# Antibody Fv variants against HypA

The target was the hydrogenase maturation nickel metallochaperone HypA.

Target sequence: MDRDEPDMNTALMVDGNAVAGQLEQIFGRDMTMTIARCAGCARDAQLGALMAFIRGPGVVLRCPACQNAIARIVETPSAIYLEARGAAYLRMAPQG

Starting Fv, with VH and VL each numbered sequentially: VH: QVQLVQSGAEVKKPGASVKVSCKAFGYTFTYFDIHWVRQAPGQGLEWVGWIKPKSGETNYAQKFQGRVTMTRDTSISTAYMELSRLRSDDTAVYYCARLDEASDALDIWGQGTMVTVSS VL: DIQMTQSPSSVSASVGDRVTIACRASESSSGFLNWYQQRPGKAPQLLIYANDILESGVPSRFSGSGSGTDFTLTINSLQPEDFATYYCQQEHNYRWTFGGGTKLEIK

This is the structural model for those sequences.
């Protein structure tokens, strides 16, 4: 098992459902149906439908229309980081 | 094999311009931003700017605004950096490097291009 | 733009020593801190990203730590191939800044 080749670890064929567990860990709920508005092209997509590029503990979720990075998740021993500067907003149903 | 291959060394006179190329191999060029970083002899690394190959969007360090232009040709997977109105303190090795947005780090670097500015 | 201050600017150490290099940011940033290693005559190489994650192929004697504005790189049991210059780097508001570098010389 060779894990030393960074580009071979990029999963261009997976969608955001591959990181559903990480998203649920962050938000406390299933986020795969949540809508993200791409800051790059203003199109909406479900988080589960974004293009996921994975490298080790990191993943970037890209807009399927324009490939802009919408969100990035990095899991370290001390913290999970979510950067969502590429999302104009996330839209999710109210709880309750 | 993933790599970035840069154009050869350049010798220029003050006031001239230089254009350095950076050709990508072994990966999809439009998925990764390209950064340019320079290093004067015996000195540290200095960030020059980045280009997003998909859109052509750029961002330059304030020091280089008005003198640097970064472009790309996606049909040949090549990024370019042009620096104008050269002066002797622009003498440096100029590196291109690929940004992996999942790590938010420069994971692949070119071999560097020496640009010498002398009268 | 954010300012990155590395200390010391150079250090001499023996094989087997523990070396710690500090990096201080002038303000907290929106980005992670990365470390790069540059051996003489070579291009820099990514060593650590996201503050404390080792790049693939980097020996476990390297470690990163810190948060906010204060970060360290530690090399346990220094080896001859660790002779290099080390740079920290952060991004703030889409602009990148490198530290001034720390040159590690092995006696």
């Amino acid at each position: 098992m060779d894990r030393d080749e960074p580009d071979m670890n990029t999963a261009l064929m997976v969608d955001g459902n591959a990181v559903a567990g990480q998203l649920e860990q962050i938000f406390g709920r299933d986020m795969t149906m949540t809508i993200a508005r791409c800051a790059g092209c203003a199109r909406d997509a479900q988080l589960g439908a974004l293009m996921a590029f994975i490298r080790g503990p990191g993943v970037v979720l890209r807009c399927p229309a324009c490939q802009n990075a919408i969100a990035r998740i990095v899991e370290t021993p001390s913290a999970i980081y979510l950067e969502a500067r590429g999302a104009a907003y996330l839209r999710m149903a109210p709880q309750g | 094999q993933v790599q970035l291959v840069q154009s050869g060394a350049e010798v220029k006179k003050p006031g001239a311009s230089v254009k350095v190329s950076c050709k990508a191999f072994g990966y999809t060029f439009t998925y990764f931003d390209i950064h340019w970083v320079r290093q004067a002899p015996g000195q540290g690394l200095e960030w020059v700017g980045w280009i997003k190959p998909k859109s052509g969007e750029t961002n330059y360090a304030q020091k280089f605004q008005g003198r640097v232009t970064m472009t790309r040709d996606t049909s040949i997977s090549t990024a370019y950096m042009e620096l104008s109105r050269l002066r002797s303190d622009d003498t440096a090795v100029y590196y291109c490097a690929r940004l992996d947005e999942a790590s938010d780090a420069l994971d692949i670097w070119g071999q560097g291009t020496m640009v010498t500015v002398s009268s | 733009d954010i300012q990155m201050t590395q200390s010391p600017s150079s250090v001499s150490a023996s094989v087997g020593d523990r070396v710690t290099i500090a990096c201080r940011a002038s303000e907290s940033s929106s980005g992670f801190l990365n470390w790069y290693q540059q051996r003489p005559g070579k291009a820099p190489q990514l060593l650590i990203y996201a503050n404390d994650i080792l790049e693939s192929g980097v020996p476990s004697r390297f470690s990163g730590s810190g948060s906010g504005t204060d970060f360290t790189l530690t090399i346990n049991s220094l080896q001859p191939e660790d002779f290099a210059t080390y740079y920290c780097q952060q991004e703030h508001n889409y602009r990148w800044t490198f530290g001034g570098g720390t040159k590690l010389e092995i006696k």

All structures and outcomes described here were computed predictions, and none was confirmed by experiment.

1. VL Y94F, in CDR-L3, scored below the starting design and was dropped. The tyrosine had rested against target R85, whereas the phenylalanine variant could not be placed reliably. Because the mutation removed only a hydroxyl, that polar group may have helped beside the charged arginine.

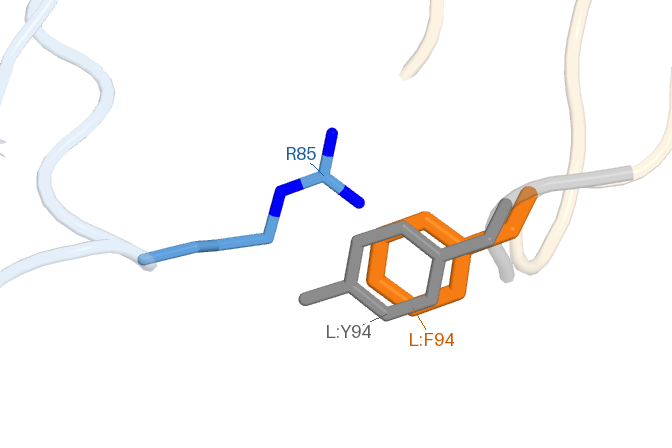
VL Y94F is shown with target R85, with the old side chain in gray, the new one in orange and the target in blue. Dashes in these pictures mark polar contacts in a single prediction; the text goes by what most predictions agree on, which may be fewer bonds.

2. VH Y31M with VL E55D was predicted to diminish binding, so the starting design stayed. In CDR-H1, VH Y31 had lain against target F53 and Q67 and made a backbone hydrogen bond to target R62. In CDR-L2, VL E55 had formed a salt bridge with target R55. The variant gave no dependable structure, and either the missing aromatic ring or the shorter acid could have been responsible.

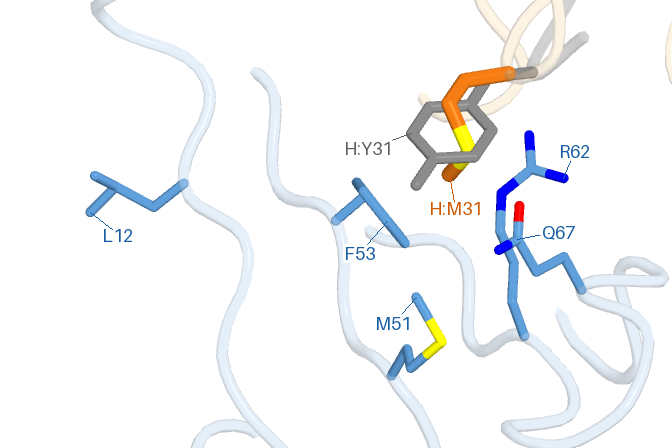
VH Y31M is shown with target L12, M51, F53, R62 and Q67.

3. With VL Y94N, computed binding went down from the starting design, and tyrosine was retained. The position of the asparagine relative to target R85 was uncertain. Since neither a bare ring nor a small polar side chain matched tyrosine, the site probably favored an aromatic face and a polar tip together.

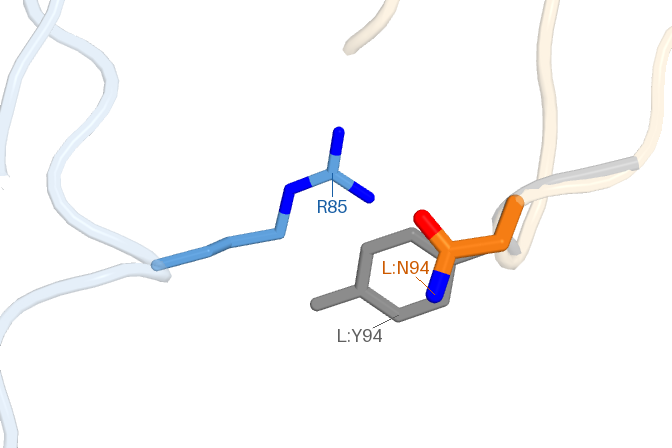
VL Y94N is laid onto the earlier design's pose, with target R85 drawn.

4. VH D104Y, in CDR-H3, brought a large predicted gain and became the best design so far. The aspartate had made a salt bridge with target R72 but also sat near the like charge of target E83. Tyrosine stayed against R72 and added a hydrogen bond to target R85. Nearby, VH E101 switched its salt bridge from target R62 to R72, and VH A102 lost contact with target V59. A neutral aromatic residue likely suited this patch of mixed charges by relieving repulsion while another acid took over the pairing with R72.

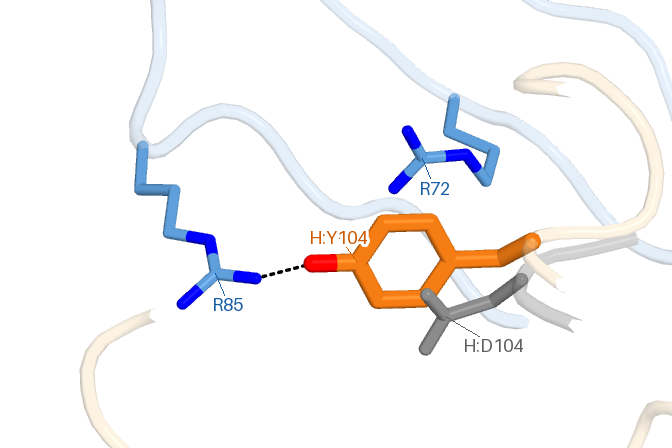
VH D104Y is shown with target R72 and R85.

5. VH S103A with VL F32L scored above the best design so far, and both mutations were carried forward. At VH 103, serine and alanine alike only grazed target R55. In CDR-L1, the phenylalanine had contacted target V74 and Y81, while leucine kept only Y81. VH A102 regained its contact with target V59. These small changes did not clearly explain the gain, and neither mutation could be credited alone.

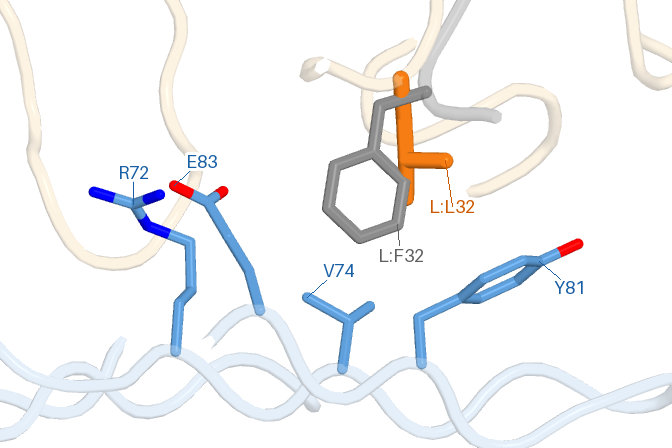
VL F32L is shown with target R72, V74, Y81 and E83.

6. VH Y31N/A102H produced a large predicted loss and was set aside. VH Y31 had covered target M51, F53 and Q67, with a backbone hydrogen bond to R62, but asparagine only brushed R62 and Q67. VH A102 had fitted against target I54, R55 and V59. Histidine there contacted target F53, R55, V59 and V60 and hydrogen-bonded to the F53 backbone. The Fv shifted, however, separating VH K54 from target Q67 and costing target R55 its packing with VH D100 and its salt bridge with VH D107. Removing a broad ring while enlarging a small interface residue probably unseated the binder.

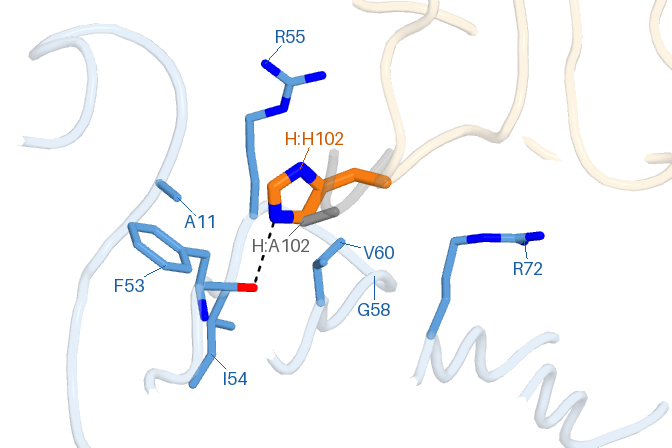
VH A102H is shown with target residues including F53, I54, R55 and V60.

7. Computed binding went down sharply with VH E101M/A102Y, and neither mutation was kept. Methionine preserved the contact with target V60 but lacked the glutamate's contact with target R62 and its salt bridge and backbone hydrogen bond to R72. VH Y102 lay against target R55 and G58 and made its own backbone hydrogen bond to R72, giving up I54 and V59. VH Y104 also lost its hydrogen bond to target R85. New links from VH R98 to target D7 and from VL D52 to target S78 apparently could not offset the disturbance in CDR-H3.

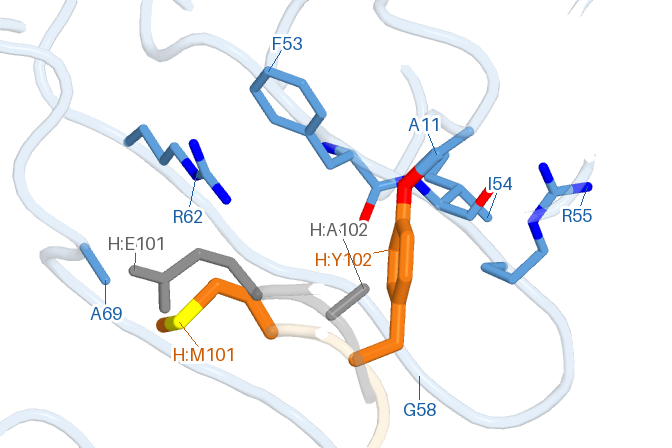
VH E101M/A102Y is shown with target residues including I54, R55, G58 and R62.

8. VH F32Y with VL D52E was predicted to boost binding, and this variant became the best design so far. VH 32, in CDR-H1, made no lasting target contact with either ring. In CDR-L2, the aspartate had only skimmed target T76, P77 and S78. Glutamate settled against T76 and P77 and formed hydrogen bonds to T76 and to both the side chain and backbone of S78. Its extra methylene plausibly brought the carboxylate within reach of these donors, although a contribution from VH F32Y could not be excluded.

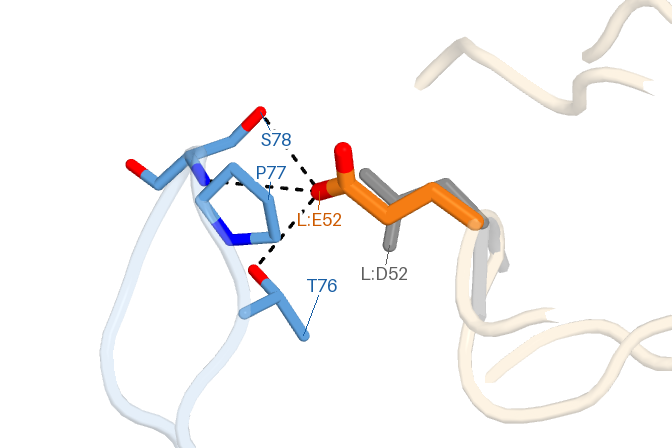
VL D52E is shown with target T76, P77 and S78.

9. VH D100L with VL I53V scored below the best design so far and was discarded. Leucine in CDR-H3 still touched target R55 but could not replace the aspartate's salt bridge. Valine in CDR-L2 kept the isoleucine's contacts with target P57 and T76. Elsewhere, VH Y31 lost target M51 and Q67, and the backbone hydrogen bond to target R72 passed from VH E101 to VH A102. The missing charge seemed the likelier cause, though this variant did not separate the mutations.

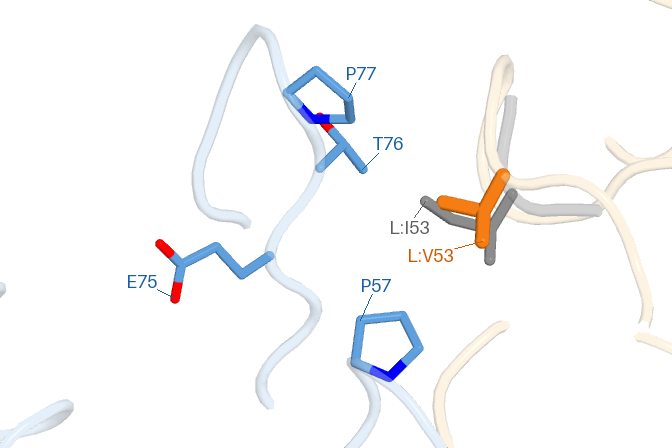
VL I53V is shown with target P57, E75, T76 and P77.

10. VL I53V/S56M left computed binding about level, and the best design so far was unchanged. Valine again met target P57 and T76, while neither serine nor methionine at VL 56 engaged the target consistently. VH R98 and VH I108 picked up contacts with target N9, and VL A50 with target V74, without a net benefit. The tolerance of valine here pointed to VH D100L as the main liability in the previous variant.

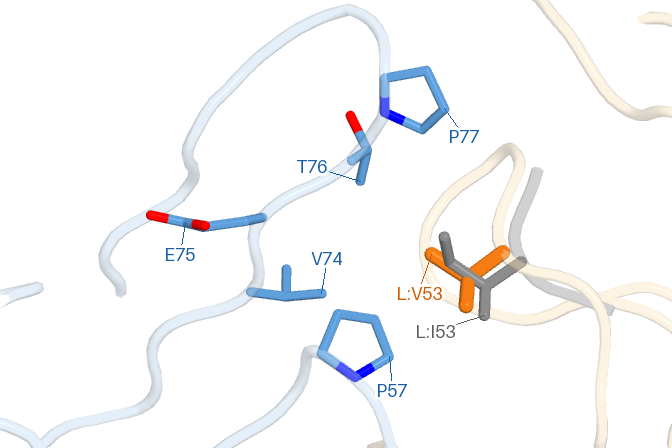
VL I53V is shown with target P57 and V74 through P77.

11. VL E55D alone scored about the same as the best design so far and was not adopted. The shorter acid maintained the salt bridge with target R55, and VL A50 gained a contact with target V74. Either acid therefore appeared adequate here. This also suggested that VH Y31M had driven the loss in variant 2, although the surrounding design had changed since then.

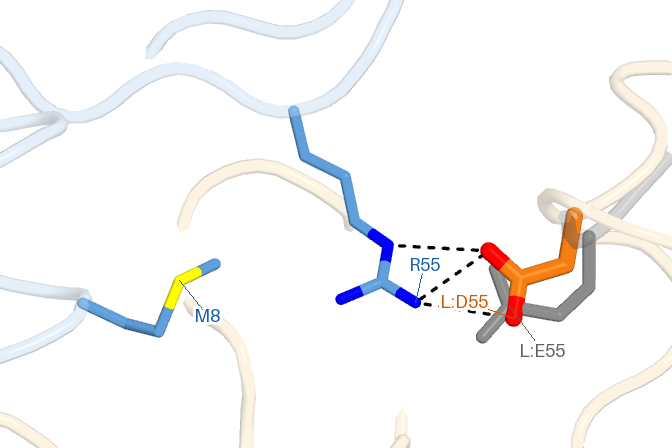
VL E55D is shown with target M8 and R55.

12. VH D100E/D107S gave a predicted loss, so both CDR-H3 aspartates stayed. Each had formed a salt bridge with target R55. VH E100 remained against the arginine without bridging to it, and VH S107 hardly reached it. VH E101 also moved its salt bridge from target R72 to R62, and VH A102 lost target I54. Keeping a negative charge at VH 100 had not preserved the pairing, which suggested that carboxylate placement mattered, though the cost of each mutation was unresolved.

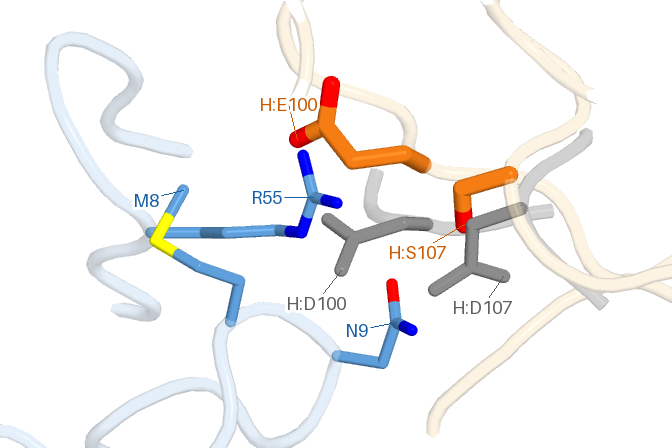
VH D100E/D107S is shown with target M8, N9 and R55.

13. VH K54R with VL E52D was predicted to diminish binding and was not carried forward. In CDR-H2, arginine contacted target Q67 as lysine had. The aspartate at VL 52 kept a contact with target P77 and a hydrogen bond to S78, but lost the bonds to T76 and the S78 backbone. This supported the inference that the target loop favored the longer reach of glutamate.

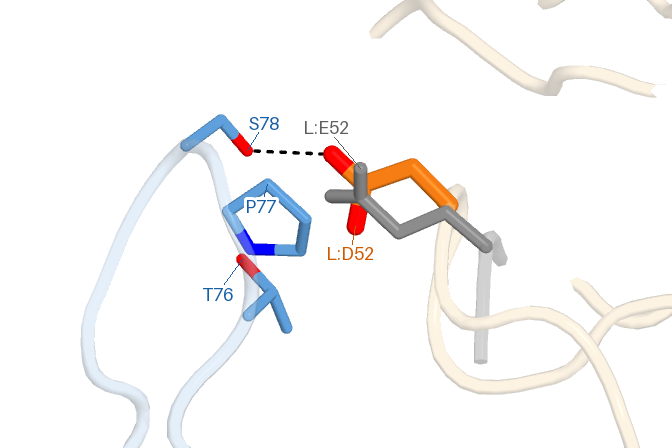
VL E52D is shown with target T76, P77 and S78.

14. For VH K54S with VL E52N, computed binding went down, leaving the best design so far in place. Serine made only glancing contact with target C66 and Q67. Asparagine lost all the glutamate's hydrogen bonds to target T76 and S78, and neighboring VL I53 lost its contact with T76. A shorter, neutral side chain probably served these donors poorly, though the smaller residue at VH 54 may have added to the loss.

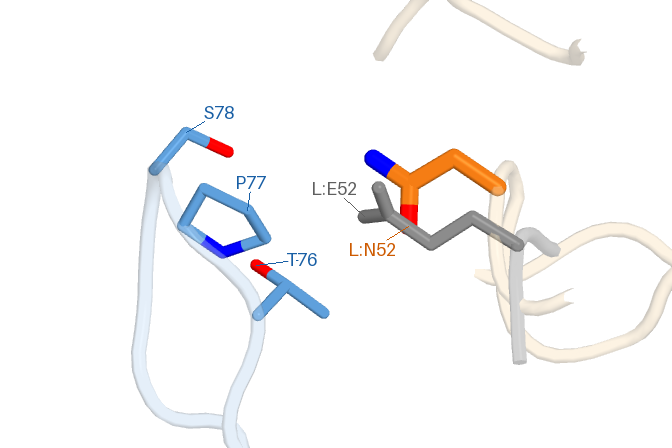
VL E52N is shown with target T76, P77 and S78.

15. VH K54F made no appreciable difference to predicted binding, and lysine was kept. Phenylalanine maintained the contact with target Q67 and extended it to C66. The position thus seemed not to need a positive charge, making the VL 52 mutations the more likely source of the two preceding losses.

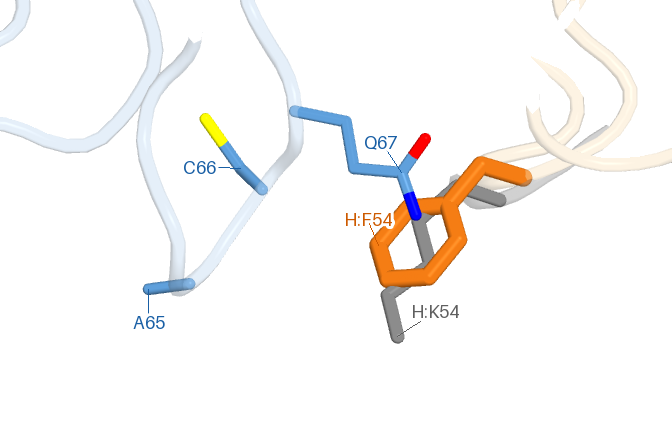
VH K54F is shown with target A65, C66 and Q67.

16. VH A103G scored far below the best design so far and was rejected. Alanine had made only marginal contact with target R55. Glycine formed a backbone hydrogen bond to target R72, and VH Y104 gained bonds to the backbone of target I73 and V74. Meanwhile, VH Y31 lost target M51 and Q67, and VH E101 lost target V60. The contacts alone did not account for so large a drop. Glycine's flexibility may have let CDR-H3 leave a shape that alanine and serine had both supported.

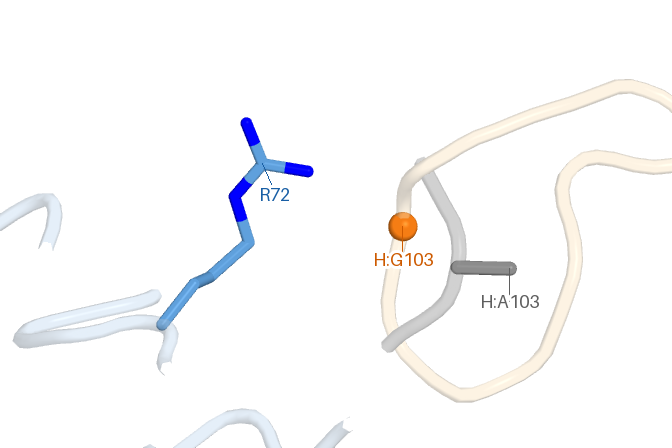
VH A103G is shown with target R72, with the old binder laid onto the new pose.

17. VH D100W/A102W led to a large predicted loss, and neither tryptophan was retained. VH W100 contacted target R3 in place of the aspartate's salt bridge with R55. VH W102 left target I54 and R55 and spread across P57 through V60 and V74, with hydrogen bonds to R72 and I73. The Fv moved, and VH Y31 lost its hold on target M51, R62 and Q67. As with the other variants that enlarged VH 102, the new local contacts appeared to come at the expense of the wider interface.

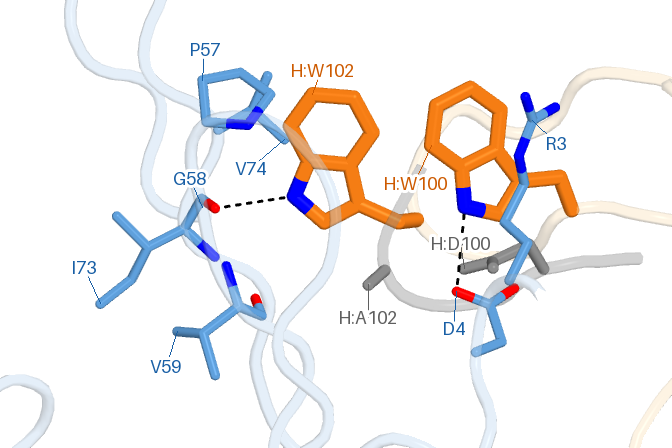
VH D100W/A102W is shown with target residues including R3, P57, V59, I73 and V74.

The best design overall was variant 8, which carried VH F32Y/S103A/D104Y and VL F32L/D52E. It scored far above the starting design in predicted binding, and its interface was modelled with confidence.

Final Fv: VH: QVQLVQSGAEVKKPGASVKVSCKAFGYTFTYYDIHWVRQAPGQGLEWVGWIKPKSGETNYAQKFQGRVTMTRDTSISTAYMELSRLRSDDTAVYYCARLDEAAYALDIWGQGTMVTVSS VL: DIQMTQSPSSVSASVGDRVTIACRASESSSGLLNWYQQRPGKAPQLLIYANEILESGVPSRFSGSGSGTDFTLTINSLQPEDFATYYCQQEHNYRWTFGGGTKLEIK

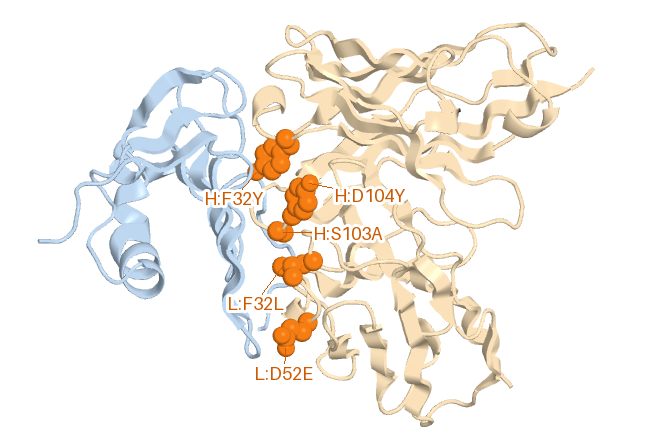
The whole final complex is shown with the target in pale blue, the binder in pale orange and the side chains that differ from the start as orange spheres.

The predictions favored a binder that met the target's arginines with well-placed acids: VH D100, VH D107 and either acid at VL 55 around target R55, VH E101 at target R72, and VL E91 at target R85. At VH 104, where an acid lay near target E83, tyrosine was strongly preferred. Tyrosine was also favored at VL 94 against target R85 and, less directly, at VH 31 over target M13, M51 and F53. Target T76 through S78 appeared best served by glutamate at VL 52, while VH 54, VL 53 and VL 56 allowed some variation.

Within CDR-H3, the predictions favored alanine at VH 102 and VH 103. They argued against glycine at VH 103 and, on the evidence of paired mutations, against bulky rings at VH 102 or loss of the salt bridges to target R55, even when new contacts formed elsewhere.